The target is a bacterial DUF6398 domain-containing protein.

Target sequence: MPKRSSSLQVPKEMQARFQEITHLTDTFSQQSLHEEYAQLCRELTATLCRKRPSPLARGKAPTWACGIIHALGMVNFLFDASQTPHIAASQIWEYFDLSSSTMQAKSKQIRDLLGMYPMDPDWSIPSMIDKNPLIWMLEVNGLIIDVRQAPREIQEAAFRQGLIPYIPDPDQ

Starting binder, a nanobody numbered sequentially along its chain: DVQLVESGGGLVQPGGSLRLSCAASESAIRLVGMAWYRQGPGEQRELVAVITNDGSAEYADSVKGRFTISRDNAKNMVYLLMSNLRPEDTAVYYCNRPAGKPWGQGTQVTVSS

Here is the predicted structure of the unmutated complex.
């Protein structure tokens, strides 16, 4: 399966909505998270805008921004104190002046629609996936190899067989 | 493609035990990490346990002390021994690699009196 598109393209009728929501998720990410979260929020927002019908066409932008951030937090273990970054879920719903139940319902709606789950490679922080040895180490005839350091031909073969989630960036 | 097939689910009373199995297709290349996930009724899929090919394991807090993940590399099998089962453990259980797609059909575990 190919990696989910990182496209930020949205239908013309959704452009203003996309900008409205991503302004909110960018601002929160810059204050409380980091740029990789901001980028994932933009990608998730664009993906939702491209749905037919788009769920983002209705409802309040802060409610959607809150749900988007929380959904990505669930995939990336944001609420686990052993993670970096880590925040409490209350920091999200309080920032947007919402209730816990409103945030969790919207987050669940998004996760259900896209089939998101913990460590989902389509919605994981790239640096987290890139650094996780469980994803890139393979055993070949009793030898552990790090596919990230293997020749490109081996990386491509592993990807075709579904053994790694994407072909590693050559600069990594 | 590597194929993963889950089995061993069933109906069990609270406090009971079940052992789930995950059979991997024969391959010259084996995954170092394997995981069990579960998805309860109306719930999102959640990570339950992870094991490496050397047997090192990690668990979700909700199952620590009750569940044991293990593997038999010679048979291409991964297991989940579930003890002291509770109604909230009711779910379809799936095995996969960490960050893996696609999903198998899973195996249903139902804990009810």
């Amino acid at each position: 399966m190919p990696k989910r598109s990182s496209s930020l393209q949205v239908p013309k009728e959704m452009q203003a909505r996309f900008q409205e929501i991503t302004h909110l998720t960018d601002t929160f990410s810059q204050q409380s998270l980091h740029e990789e979260y901001a980028q994932l929020c933009r990608e998730l927002t664009a993906t939702l805008c491209r749905k037919r019908p788009s769920p983002l066409a209705r409802g309040k932008a802060p409610t959607w921004a809150c749900g988007i951030i929380h959904a990505l937090g669930m995939v990336n273990f944001l609420f686990d104190a052993s993670q970096t970054p880590h925040i409490a879920a209350s920091q999200i719903w309080e920032y947007f002046d919402l209730s816990s139940s409103t945030m969790q319902a919207k987050s669940k709606q998004i996760r259900d629609l896209l089939g998101m789950y913990p460590m989902d490679p389509d919605w994981s922080i790239p640096s987290m996936i890139d650094k996780n040895p469980l994803i890139w180490m393979l055993e070949v005839n009793g030898l552990i190899i790090d596919v990230r350091q293997a020749p490109r031909e081996i990386q491509e073969a592993a990807f075709r067989q579904g053994l790694i989630p994407y072909i590693p960036d050559p600069d990594q | 493609d590597v194929q993963l097939v889950e089995s061993g689910g069933g109906l069990v009373q609270p406090g009971g035990s079940l052992r789930l199995s995950c059979a991997a297709s024969e391959s010259a290349i084996r995954l170092v990490g394997m995981a069990w996930y579960r998805q309860g009724p109306g719930e999102q899929r959640e990570l339950v346990a992870v094991i490496t090919n050397d047997g090192s394991a990690e668990y979700a807090d909700s199952v620590k002390g009750r569940f044991t993940i293990s593997r038999d590399n010679a048979k291409n099998m991964v297991y989940l021994l579930m003890s002291n089962l509770r109604p909230e453990d009711t779910a379809v259980y799936y095995c996969n690699r960490p960050a893996g797609k696609p999903w198998g059909q899973g195996t249903q575990v139902t804990v009810s009196s």

All structures and binding effects described here are computed predictions, not measurements.

Problem. If A28P goes into CDR1 of the starting binder, our reference, is the complex more or less stable?

Solution. Far less stable, by prediction. A28 only grazes target E139, V140 and N141, and the variant has no reliable pose. Proline may distort the loop, but the contacts do not explain the loss.

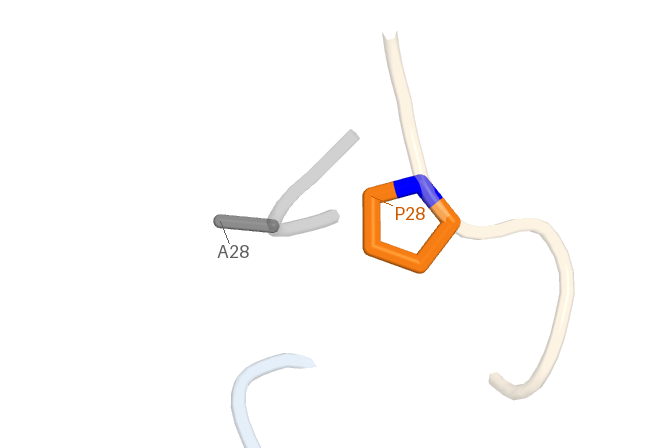
A28P on the reference pose, with the old side chain gray, the new one orange and no target residue (blue in close-ups) near enough to draw. Dashes in these pictures mark polar contacts in a single prediction; the discussion ignores those that don't recur across predictions.

Problem. Suppose A28D is introduced instead. What happens to binding?

Solution. It is predicted to weaken greatly, again without a dependable pose. Aspartate could repel target E139, but since uncharged proline also fares badly, the loop may simply favor a small, plain residue here.

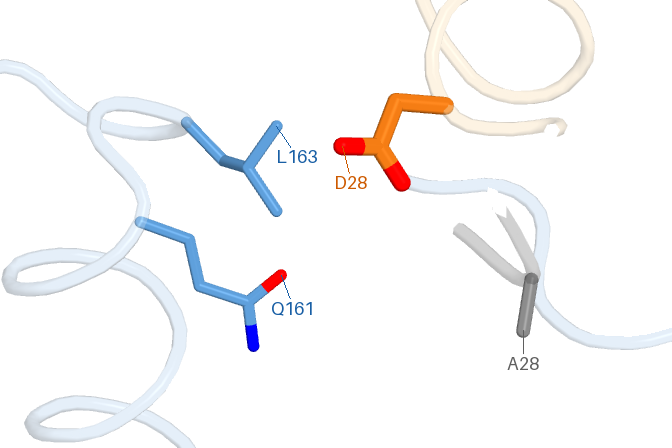
A28D on the reference pose, with target Q161 and L163.

Problem. Does the L31N/T52K/N53R variant, altered in CDR1 and CDR2, bind more tightly than the reference?

Solution. No; predicted binding is much weaker. In the reference, L31 rests against target L163, T52 meets target L134, and N53 hydrogen-bonds to target E139. The variant cannot be placed reliably. Polar or charged groups may suit those two leucines poorly, though no single substitution can be blamed.

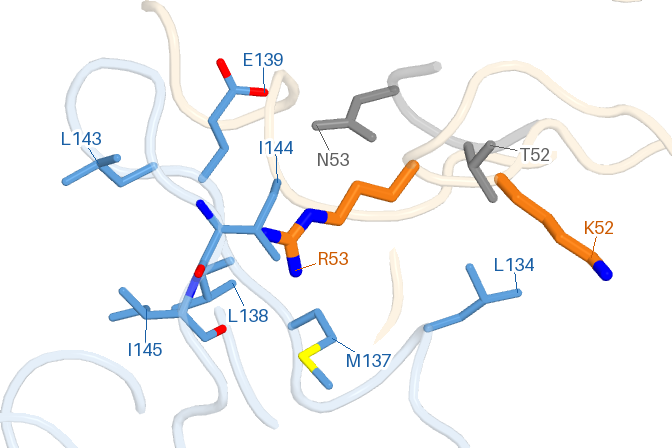
N53R and T52K on the reference pose, near target L134, E139 and I144.

Problem. With I29V/N53D/A99R in the binder, is the complex more or less stable?

Solution. Much less stable, as modelled, and its pose is uncertain. Valine shortens the CDR1 side chain touching target L138, V140 and L163. Aspartate puts an acid beside target E139, and arginine brings charge where CDR3's A99 meets target P121 and I135. Any of these could contribute.

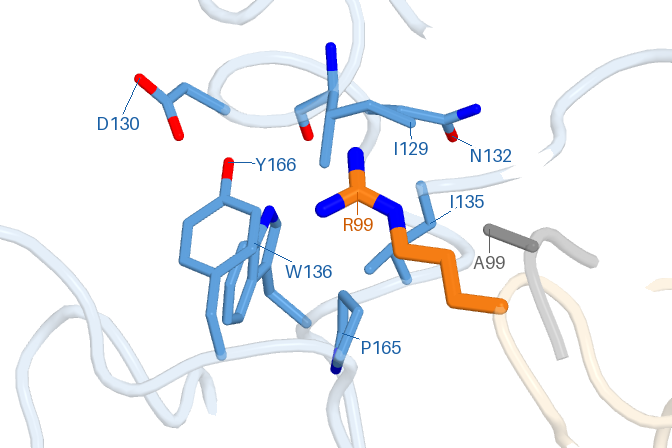
A99R on the reference pose, near target I129, D130, N132 and I135.

Problem. Suppose I29W is introduced into CDR1. What happens to binding?

Solution. It is predicted to improve. Tryptophan keeps isoleucine's contacts with target L138, V140 and L163 and also reaches I145 and I154, probably filling this hydrophobic patch more completely. Elsewhere, binder V2 gains a backbone hydrogen bond with target Q161, and binder L47 meets target M119. This variant becomes the reference.

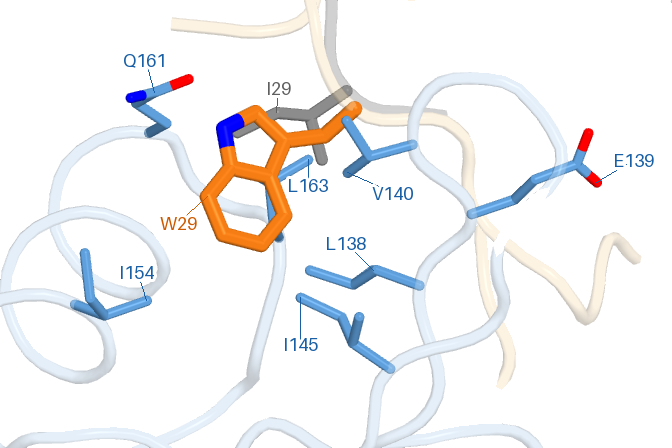
I29W among target L138, V140, I145, I154 and L163.

Problem. Does the CDR2 variant T52I bind more tightly than the reference?

Solution. No; computed binding is weaker. Threonine and isoleucine both lie against target L134, so the extra hydrophobicity gains no new partner, while binder L47 loses touch with target M119. A small shift in docking may be responsible. T52 stays.

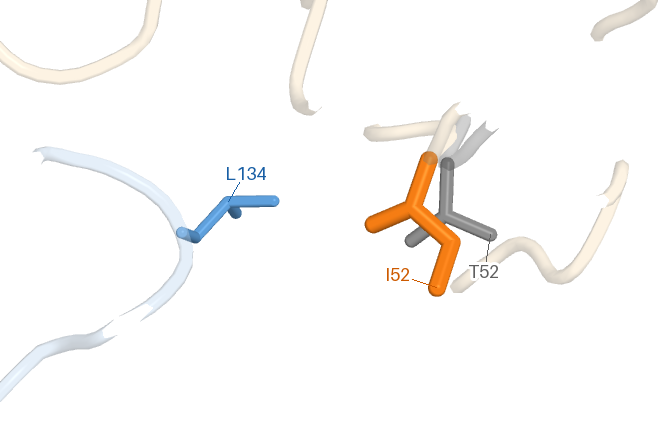
T52I beside target L134.

Problem. If G100I goes into CDR3, is the complex more or less stable?

Solution. More stable, the prediction says. Glycine's backbone hydrogen bond to target Y117 gives way to isoleucine contacts with target I164 and P165. Binder W29 also reaches target A158, and binder R97 trades a backbone partner, target G162, for I135. Covering more nonpolar surface apparently outweighs the losses, which include binder L31's packing against target L163. The reference now carries I29W/G100I.

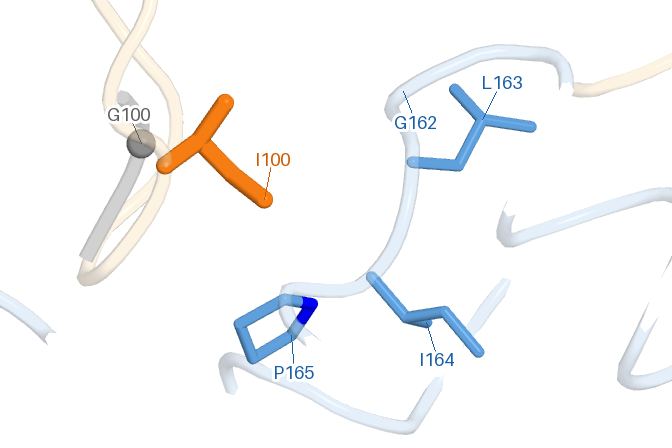
G100I near target G162, L163, I164 and P165.

Problem. Suppose A28V/L31W/R97V is introduced. What happens to binding?

Solution. It is expected to weaken sharply, and no reliable pose emerges. A28 and L31 in CDR1 only brush the target, whereas R97 in CDR3 hydrogen-bonds to the backbone of target I135 and L163. Valine's side chain cannot make such bonds, but the added bulk in CDR1 could also matter.

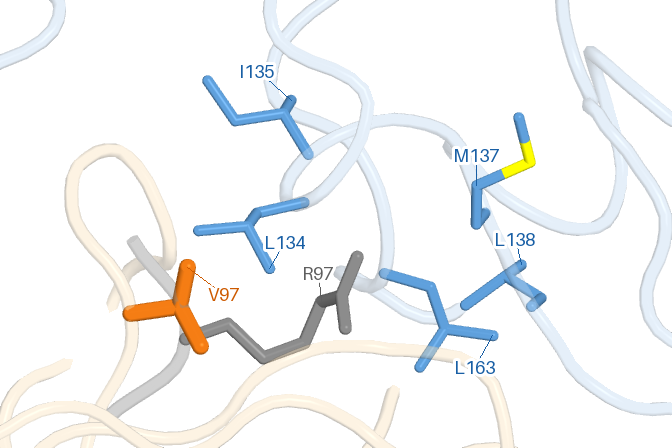
R97V on the reference pose, near target L134, I135, L138 and L163.

Problem. Does the N53L/A57T/A99Y variant bind more tightly than the reference?

Solution. Yes, it is predicted to. In CDR2, N53 scarcely reaches target I144, while leucine lies against both I144 and E139; position 57 has no lasting contact before or after. In CDR3, A99 meets target I135, while tyrosine spans M119, S124, I129 and I135 and adds a backbone hydrogen bond with M119. Binder K101 loses its salt bridge to target D120. Broader packing at 53 and 99 plausibly explains the gain, though neither is tested alone. All three substitutions join the reference.

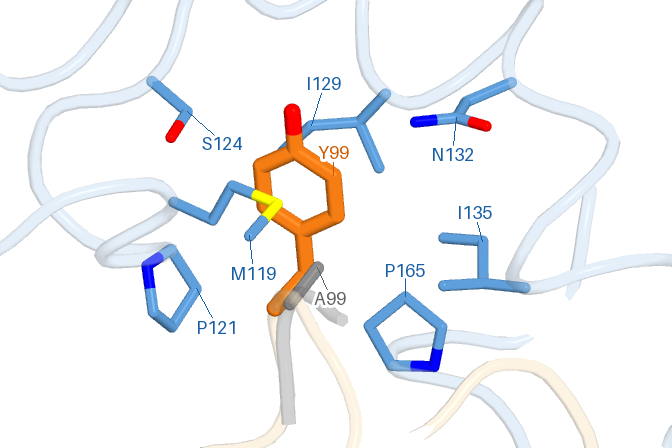
A99Y among target M119, S124, I129 and I135.

Problem. If S27G/L53E/Y99W goes into the binder, is the complex more or less stable?

Solution. Far less stable, by prediction. Glycine removes the hydrogen bond from CDR1's S27 to target Q161. Glutamate at 53 keeps target I144 but loses E139, perhaps through charge repulsion. Tryptophan at 99 retains target M119 and I135, hydrogen-bonds to S124, and exchanges I129 for P121, N132 and L134. The new contacts evidently do not compensate, and the three effects cannot be separated.

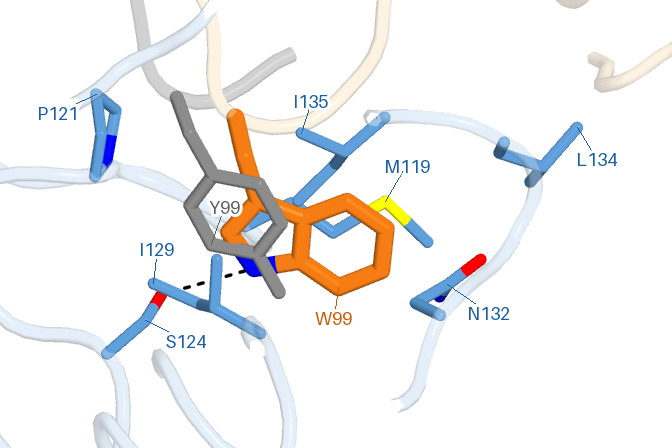
Y99W among target M119, P121, S124, N132, L134 and I135.

Problem. Suppose I51V/L53I/P98A is introduced into CDR2 and CDR3. What happens to binding?

Solution. It is predicted to weaken greatly. Valine at 51 loses a faint contact with target L134. Isoleucine at 53 only skims target E139 and leaves I144. P98 sits against target M119 and L134, whereas alanine merely grazes M119 and I135. These modest changes all thin the packing, and their effects may add up.

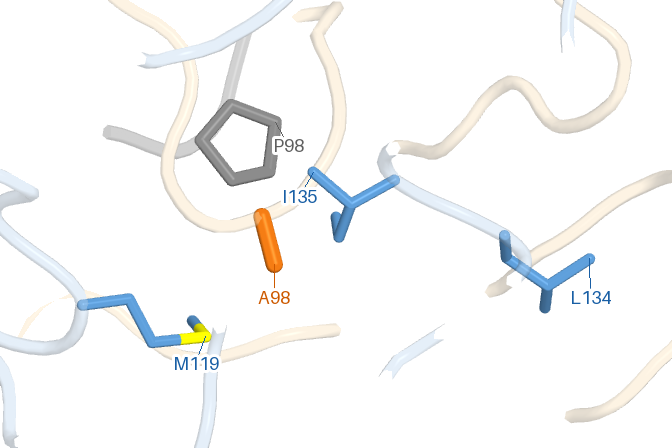
P98A near target M119, L134 and I135.

Problem. Does the CDR3 variant R97L bind more tightly than the reference?

Solution. No; modelled binding is far weaker, with no trustworthy pose. In the current reference, arginine lies along target L163 and hydrogen-bonds to the backbone of G162 and L163. Leucine offers nonpolar surface but no side-chain donors. This single substitution suggests that the bonds anchor the loop, consistent with the variant containing R97V.

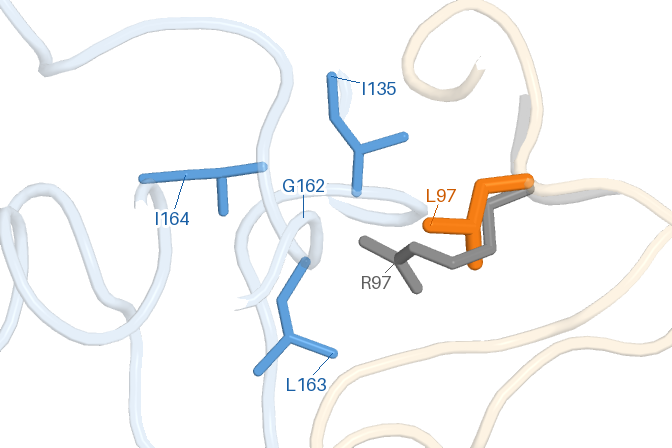
R97L on the reference pose, near target I135, G162, L163 and I164.

Problem. If G33S goes into CDR1, is the complex more or less stable?

Solution. Less stable, as computed. G33 makes a backbone-to-backbone hydrogen bond with target L134, which serine barely reaches. Binder V50 and P98 also lose L134, so even a small side chain seems to obstruct the close approach.

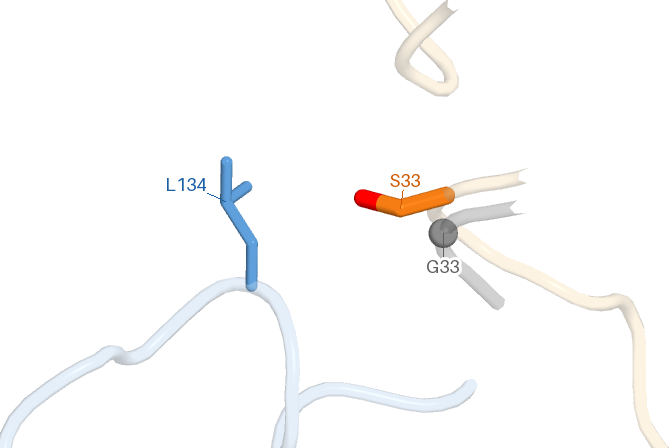
G33S beside target L134.

Problem. Suppose P98L is introduced into CDR3. What happens to binding?

Solution. Little change is predicted. Leucine keeps target M119 and swaps L134 for I135, while binder V50 loses L134 and binder Y99 loses its backbone bond with M119. The new packing may roughly offset these losses. The reference keeps proline.

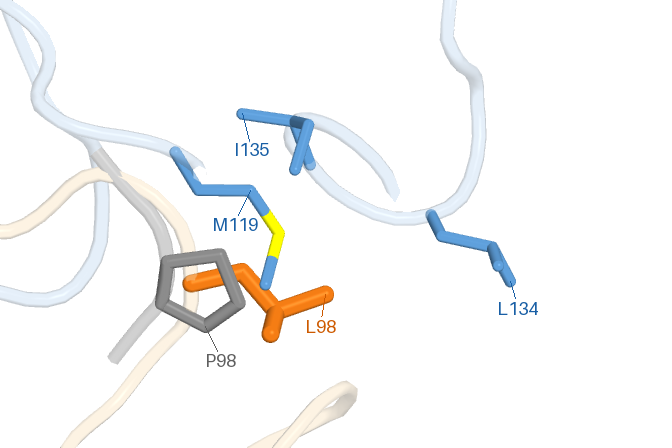
P98L near target M119, L134 and I135.

Problem. Does the CDR1 variant G33R bind more tightly than the reference?

Solution. No; predicted binding is weaker. Arginine lies against target L134 but forfeits glycine's backbone bond to it. Binder V50 again loses L134, and framework Q44 loses its bond to target K108 and its packing against D112. Since serine and arginine both cost the backbone bond, having no side chain appears to suit this spot.

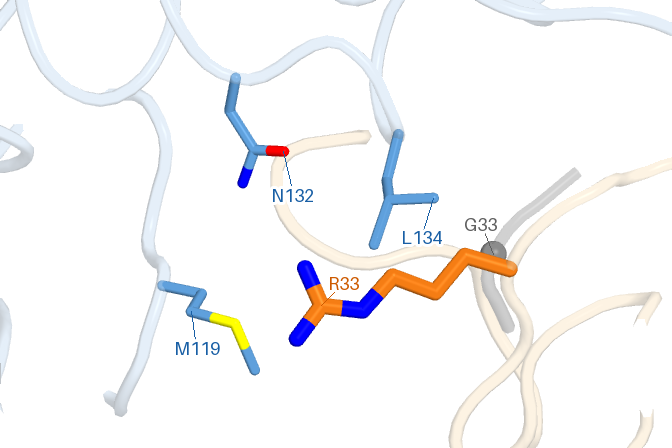
G33R near target M119, N132 and L134.

The best design overall carries I29W/N53L/A57T/A99Y/G100I and is predicted to bind far better than the start, with a confidently modelled interface.

Final sequence: DVQLVESGGGLVQPGGSLRLSCAASESAWRLVGMAWYRQGPGEQRELVAVITLDGSTEYADSVKGRFTISRDNAKNMVYLLMSNLRPEDTAVYYCNRPYIKPWGQGTQVTVSS

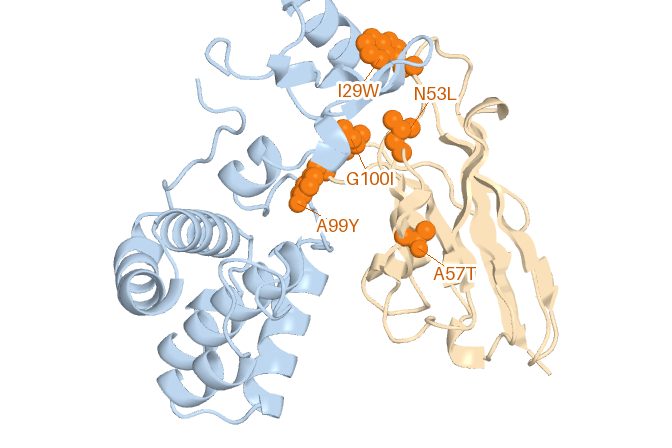
The final complex, with the target pale blue, the binder pale orange and side chains that differ from the start as orange spheres.

For this target, the predictions favor well-fitted nonpolar side chains held in place by hydrogen bonds to the target's backbone. The clearest gains come from a large aromatic at binder 29, against target L138, V140, I154 and L163, and isoleucine at binder 100, against target I164 and P165. Leucine at binder 53, on target E139 and I144, and tyrosine at binder 99, across target M119, S124, I129 and I135, are favored as part of a joint change.

The predictions also favor keeping binder R97 for its bonds to target G162 and L163, binder G33 for its close approach to target L134, and proline or leucine at binder 98, against target M119. They argue against proline or aspartate at binder 28, isoleucine at 52, serine or arginine at 33, and a purely nonpolar side chain at 97. Charged residues at binder 52, 53 and 99 also look unpromising, though they appear only in combined variants.